Interviewer: The target is a glyoxalase family protein from Pediococcus, with this sequence: MNIREIDHITLTVADVARSERFYHEVFDMPILTDAPYPGVRAGKQRIYFTTKETQPAIAPAQPTSGSIALSLVAKNPMNEIVNHLKSYFVEIVDEPKQRQGTHGKVQSLLIKDPDGNVVEVANY

The starting nanobody is: EVQLVESGGGLVQPGGSLTLSCAASGFTVSNYDLAWYRQAPGKKRELVAGIFISGSPNYMDSVKGRFTISRDNAKNSVYLQMNSLRAEDTAVYYCAAFEKYDIDNNYWGQGTLVTVSS

Here is the predicted structure of the unmutated complex.
């Protein structure tokens, strides 16, 4: 077995349109139009959104909003990331500092999305 | 019914001070991020300062060091202390309340005019 990459992930959210707008406006992620599920494009991957009511027949055991943490890599330098988040009135819940990323040291900060999921925003 | 009511606007000389107040009714501000926006004639409405549920403030560079935002959840209110006022601060100031991370679910006041002139 040789896994090359994650193809997509699915988040359980309280409101699909709210999550689409947040990720689209805050992170410039295009809203999907020709996809099997609602969501956004995150680079080469997709993030799909479901609610507790719209789960597929085969679903996670506990489709719970606010239960995940994810890390996003931005090409922008950290000062631009901070200024952008402030202009969108997004609270930075952990200030920028050096952390260990998958491919080495990063500068990163933490925010929360509309459902309270932890989102790290990192720049290598 | 939900209302945000601003007060404290008026005419002030350059270098002067004003305190804006915003009282909420029909909802509890403790569950909302609160902000002051302003709109000058012929310009787009812009964020001035905000204060999150956590109590952490957020200031735009144009007002940092001169303006102080605060919230009083017991009085269901948010305040903007404006010091060292300049002519470019002349605008209608709006109080706003935002449900956490819901940029489309918000409440706005009707605005209070601040005029900074000699």

Designer: Every structure and binding outcome we discuss comes from computational prediction rather than measurement.

Interviewer: Numbering each chain sequentially, the first step changes the binder's phenylalanine 52 to tryptophan, in CDR2. What happens?

Designer: Predicted affinity falls. Tryptophan is the bulkier aromatic, but neither version can be placed reliably on the target, so contacts cannot explain the difference. The starting design remains the incumbent, our best so far.

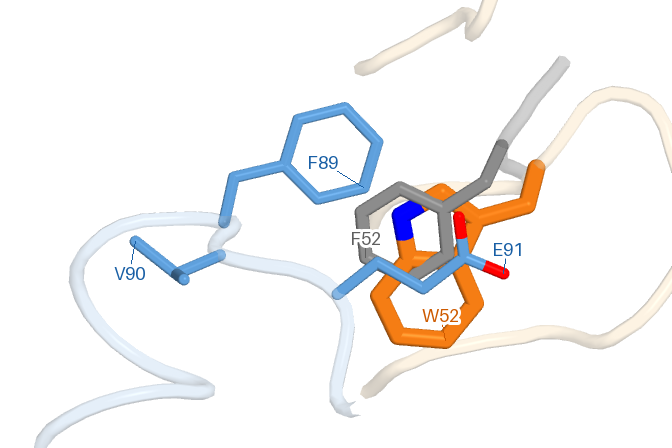
Phenylalanine 52 to tryptophan, with the old side chain in gray, the new one in orange, and target Phe89, Val90 and Glu91 in blue. These views use one predicted model apiece and draw its polar contacts as dashes; a bond that most other predictions lack is treated as absent in the text.

Interviewer: What about lysine 100 to glutamine, in CDR3?

Designer: Predicted binding is weaker, and Lys100 stays. The mutation removes a positive charge, but with the binder's placement still uncertain, I cannot tie that to any particular interaction.

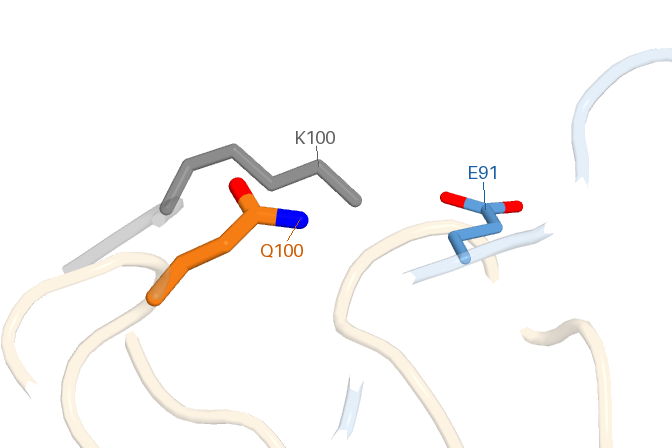
Lysine 100 to glutamine, shown with target Glu91.

Interviewer: And asparagine 58 to leucine, in CDR2?

Designer: Predicted affinity rises, and this variant becomes the incumbent. The binder now takes up a well-defined position, with Leu58 resting against target Lys86 and Phe89. A hydrophobic side chain plausibly suits the phenyl ring and the lysine's hydrocarbon stem better than a polar amide does.

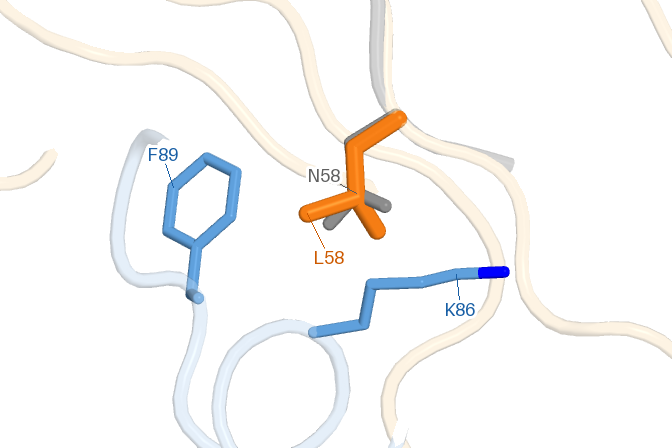
Asparagine 58 to leucine, beside target Lys86 and Phe89.

Interviewer: With Leu58 in place, how does phenylalanine 52 to isoleucine fare?

Designer: It is expected to be a far weaker binder. In the incumbent, Phe52 lies against Phe89, Val90 and Glu91 in a target loop, whereas the isoleucine variant has no dependable placement. Isoleucine is hydrophobic too, so the flat shape of the ring may be what counts. Phe52 is retained.

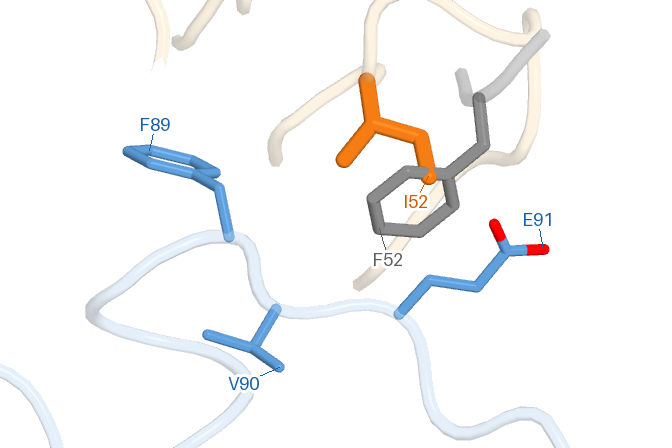
Phenylalanine 52 to isoleucine, with target Phe89, Val90 and Glu91.

Interviewer: What does aspartate 104 to glutamate do in CDR3?

Designer: The mutation is predicted to be neutral, so Asp104 stays. The aspartate forms a salt bridge with Arg21 on a target helix. Glutamate, one carbon longer, still touches Arg21, but loses the salt bridge and brings its charge near target Glu25. That sounds unfavorable, yet it has little apparent cost.

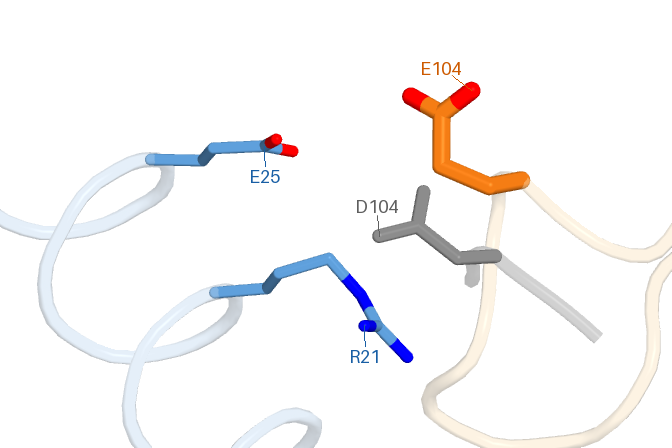
Aspartate 104 to glutamate, near target Arg21 and Glu25.

Interviewer: How about isoleucine 51 to leucine, in CDR2?

Designer: Predicted affinity is essentially unchanged, and the incumbent stands. Either isomer only grazes target Phe89, which may be why the branching matters little. Elsewhere, binder Met60 gains contact with target Lys86, while binder Tyr101 loses contact with target Lys112.

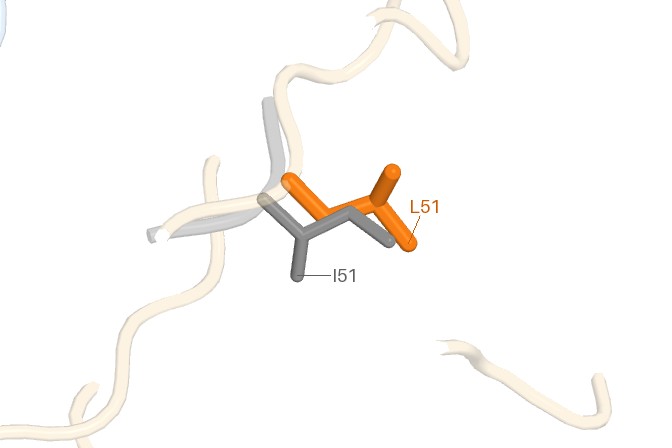
Isoleucine 51 to leucine, with no target residue close enough to draw.

Interviewer: The next step is phenylalanine 52 to methionine. What is the result?

Designer: Predicted binding is much weaker, so the mutation is dropped. The ring's fit against target Phe89, Val90 and Glu91 gives way to an uncertain binding position. Methionine is similar in size and also nonpolar, but a flexible chain seems a poor substitute for a rigid aromatic face.

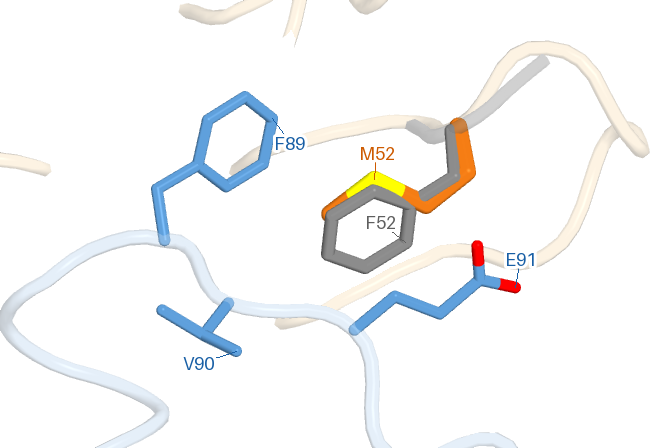
Phenylalanine 52 to methionine, overlaid on the earlier design's pose, with target Phe89, Val90 and Glu91.

Interviewer: And serine 56 to tyrosine, also in CDR2?

Designer: That is predicted to be deleterious. Ser56 only brushes target Glu91, and with tyrosine the complex is no longer reliably defined. The larger side chain may be hard to accommodate, though no specific clash is evident. Serine stays.

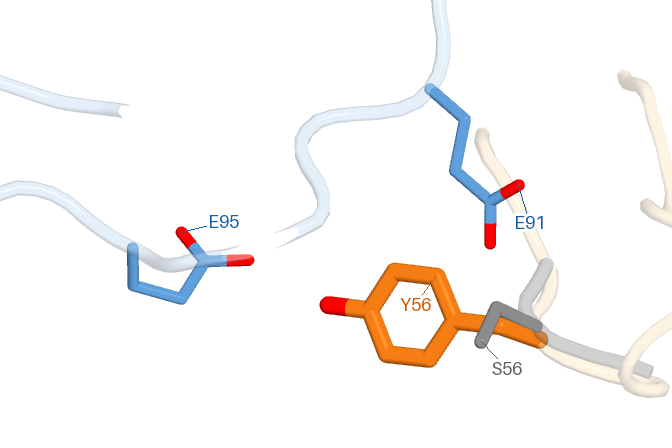
Serine 56 to tyrosine, shown with target Glu91 and Glu95.

Interviewer: In CDR3, what comes of phenylalanine 98 to arginine?

Designer: Predicted affinity rises sharply, and Arg98 joins Leu58 in the new incumbent. Phe98 simply sits against target Phe89. Arginine keeps that contact and adds a hydrogen bond to the backbone of the same residue. Its long stem and hydrogen-donating tip probably let it satisfy both the nonpolar and polar parts of this loop. The interface also grows elsewhere, as binder Met60 meets target Lys86 and binder Ile103 meets target Arg21 and Phe22.

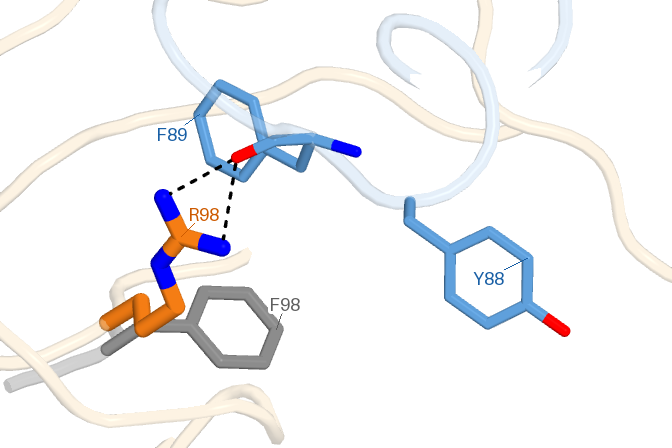
Phenylalanine 98 to arginine, beside target Tyr88 and Phe89.

Interviewer: On that background, what about phenylalanine 52 to valine?

Designer: The variant is expected to bind far more weakly and is set aside. It has no trustworthy position on the target. Valine is short and branched, and presumably cannot cover the stretch from target Phe89 to Glu91 as the ring does.

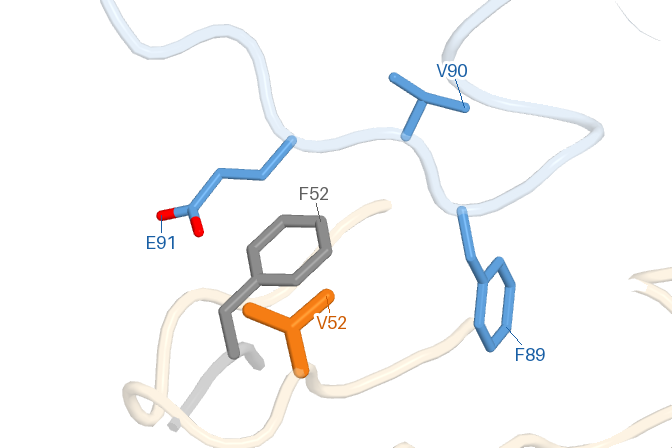
Phenylalanine 52 to valine, with target Phe89, Val90 and Glu91.

Interviewer: How does asparagine 105 to leucine do, in CDR3?

Designer: Predicted binding is about the same, so the incumbent keeps Asn105. Asparagine makes only glancing contact with target Phe89, while leucine settles against it. Closer hydrophobic contact does not automatically bring a predicted gain.

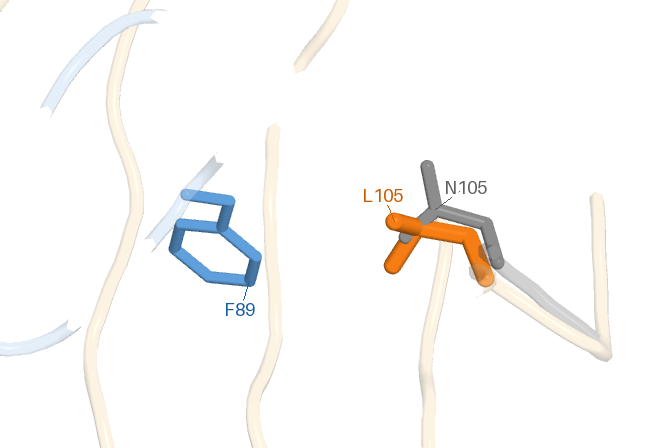
Asparagine 105 to leucine, shown with target Phe89.

Interviewer: And phenylalanine 52 to asparagine?

Designer: Predicted affinity falls steeply, and Phe52 stays. The small amide hardly reaches target Phe89 and Glu91, and leaves Val90 altogether. Binder Asp33 also loses target Phe89, binder Ser54 loses its hydrogen bond to target Glu91, and binder Tyr101 loses target Pro114.

New polar contacts do appear. Binder Glu99 and Lys100 form salt bridges with target Arg18 and Glu91 respectively, and binder Arg98 hydrogen-bonds to the backbone of target Tyr88. They apparently cannot make up for the missing ring.

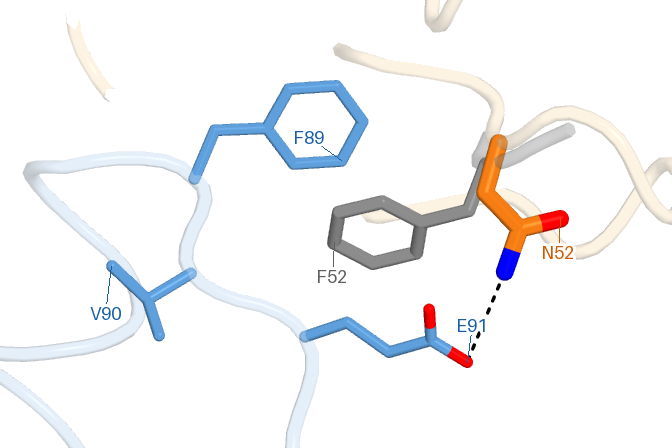
Phenylalanine 52 to asparagine, with target Phe89, Val90 and Glu91.

Interviewer: What happens with tyrosine 101 to valine, in CDR3?

Designer: This step is predicted to be neutral and is not carried forward. Tyr101 touches target Pro114 and Gly116, whereas valine touches target Phe22, Asp113 and Pro114. Binder Asp102 gains contact with target Arg18 and a salt bridge to Arg21, and binder Ile103 trades target Phe22 for Glu25. This part of CDR3 seems to have alternative arrangements of similar worth.

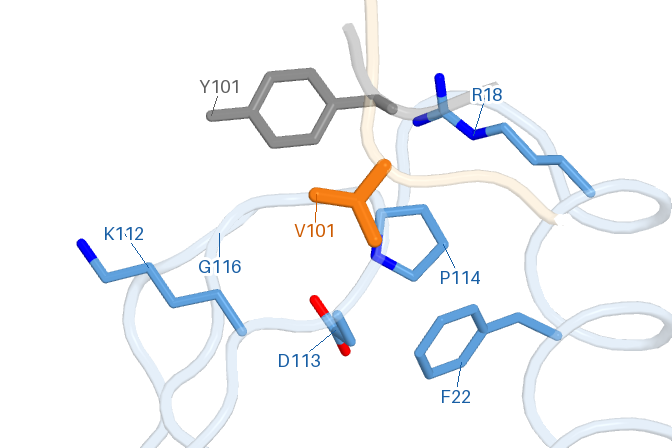
Tyrosine 101 to valine, among target Arg18, Phe22, Lys112, Asp113, Pro114 and Gly116.

Interviewer: Back in CDR2, what about glycine 50 to histidine?

Designer: Predicted binding is far weaker, so glycine remains. Gly50 scarcely meets target Phe89. Histidine presses against it, but the binder shifts: its Asp33 and Ala35 come away from Phe89, and its Met60 leaves target Lys86. In exchange, binder Ser56 hydrogen-bonds to target Glu91, and binder Tyr101 touches target Phe22 and hydrogen-bonds to the Lys112 backbone. My inference is that glycine, having no side chain, leaves the room Phe89 needs.

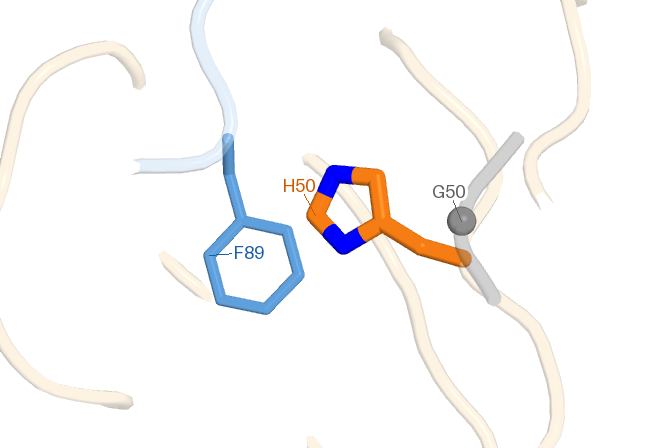
Glycine 50 to histidine, beside target Phe89.

Interviewer: And alanine 35 to tyrosine, in CDR1?

Designer: It is predicted to be strongly deleterious, and the incumbent holds. Ala35 lies directly against target Phe89, and with tyrosine there the binder cannot be placed with any certainty. A large ring in place of a methyl group probably takes up the space that Phe89 would occupy.

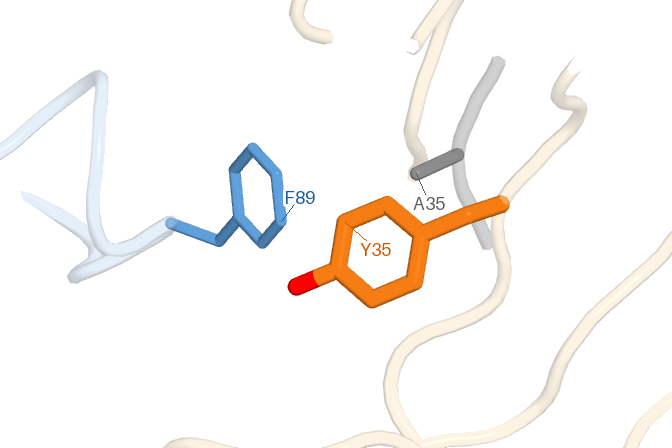
Alanine 35 to tyrosine, shown with target Phe89.

Interviewer: What does asparagine 105 to tyrosine give?

Designer: It is expected to be a stronger binder, and Tyr105 enters the incumbent alongside Leu58 and Arg98. Like asparagine, tyrosine only skims target Phe89, so its own contacts do not explain the gain.

The differences lie elsewhere. Binder Arg98 adds a hydrogen bond to the backbone of target Tyr88, binder Asp102 reaches target Arg18, and binder Ile103 reaches target Glu25. Meanwhile, binder Ser54 loses its hydrogen bond to target Glu91, and binder Tyr101 parts from target Pro114. Tyrosine may adjust how CDR3 sits in a way leucine does not, but that is tentative.

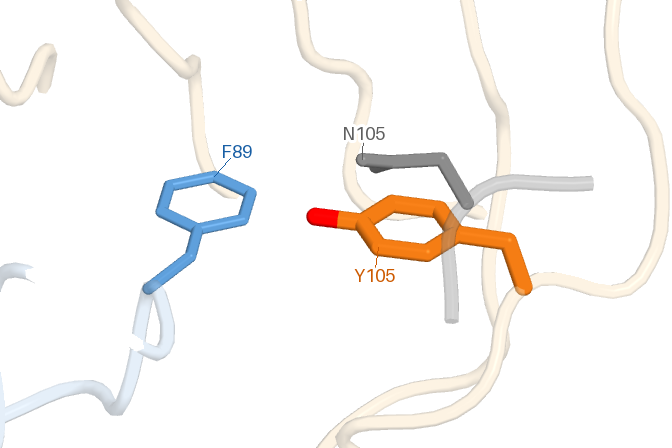
Asparagine 105 to tyrosine, shown with target Phe89.

Interviewer: How does phenylalanine 52 to glutamate compare with that incumbent?

Designer: Predicted affinity falls a long way, and the mutation is rejected. Glutamate still touches target Phe89 and Glu91, but loses Val90 and puts a negative charge next to that of Glu91. Repulsion likely adds to the cost of removing the ring. Binder Tyr101 also loses contact with target Gly116.

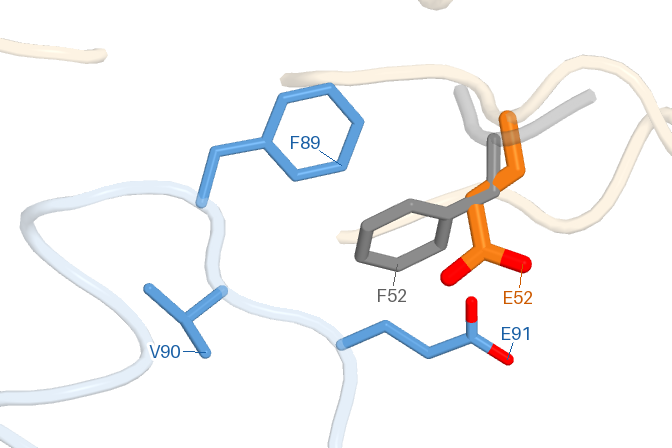
Phenylalanine 52 to glutamate, with target Phe89, Val90 and Glu91.

Interviewer: And phenylalanine 52 to tyrosine?

Designer: Predicted affinity holds about level, so Phe52 stays. Tyrosine preserves the contacts with target Phe89, Val90 and Glu91 and adds hydrogen bonds to the backbone of Phe89 and Val90, while binder Met60 loses target Ser87. The shared six-membered ring appears to do the work, with no net benefit from the added bonds.

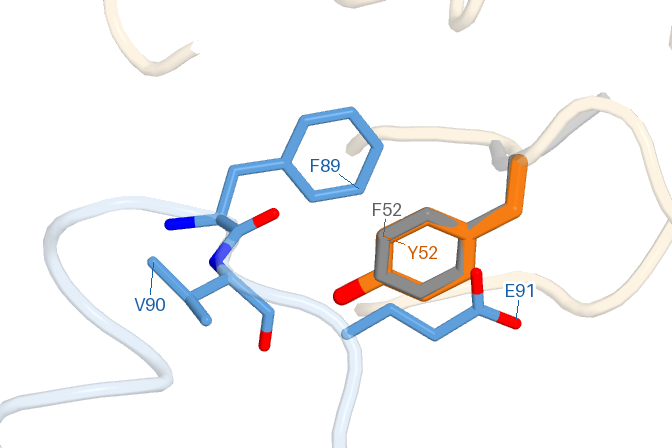
Phenylalanine 52 to tyrosine, with target Phe89, Val90 and Glu91.

Interviewer: Which design comes out best overall?

Designer: The one combining asparagine 58 to leucine, phenylalanine 98 to arginine and asparagine 105 to tyrosine. Its predicted binding is far stronger than that of the starting design, and its interface is modelled with confidence.

Its sequence is: EVQLVESGGGLVQPGGSLTLSCAASGFTVSNYDLAWYRQAPGKKRELVAGIFISGSPLYMDSVKGRFTISRDNAKNSVYLQMNSLRAEDTAVYYCAAREKYDIDYNYWGQGTLVTVSS

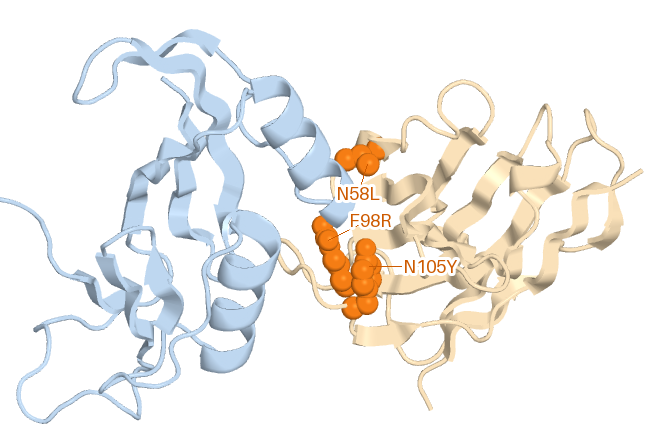
The whole final complex, with the target in pale blue, the binder in pale orange, and side chains that differ from the start as orange spheres.

Interviewer: So what does this target want from a binder?

Designer: The predictions favor a binder that surrounds target Phe89, here with Asp33, Ala35, Phe52, Leu58, Arg98 and framework Leu47. They favor phenylalanine or tyrosine at position 52 to lie along the target loop, hydrophobic leucine at 58, and arginine at 98 to combine close contact with backbone hydrogen bonds. Tyrosine at 105 is also preferred, perhaps for indirect reasons.

CDR3 covers a second patch, where binder Ile103 lies against target Arg21, Phe22, Glu25, Val26 and Tyr88, and binder Asp104 pairs with Arg21. This region looks more tolerant, accepting valine at 101 or glutamate at 104, although Ile103 itself is never varied.

The predictions argue against bulk at binder positions 35 and 50, where small residues seem to make room for Phe89, and against tyrosine at 56. At 52, they strongly disfavor the aliphatic, small polar and acidic replacements tried. Tryptophan at 52 and glutamine at 100 are disfavored too, though only assessed before the binder has a defined position. Throughout, keeping the fit around target Phe89 appears to matter more to predicted binding than adding contacts elsewhere.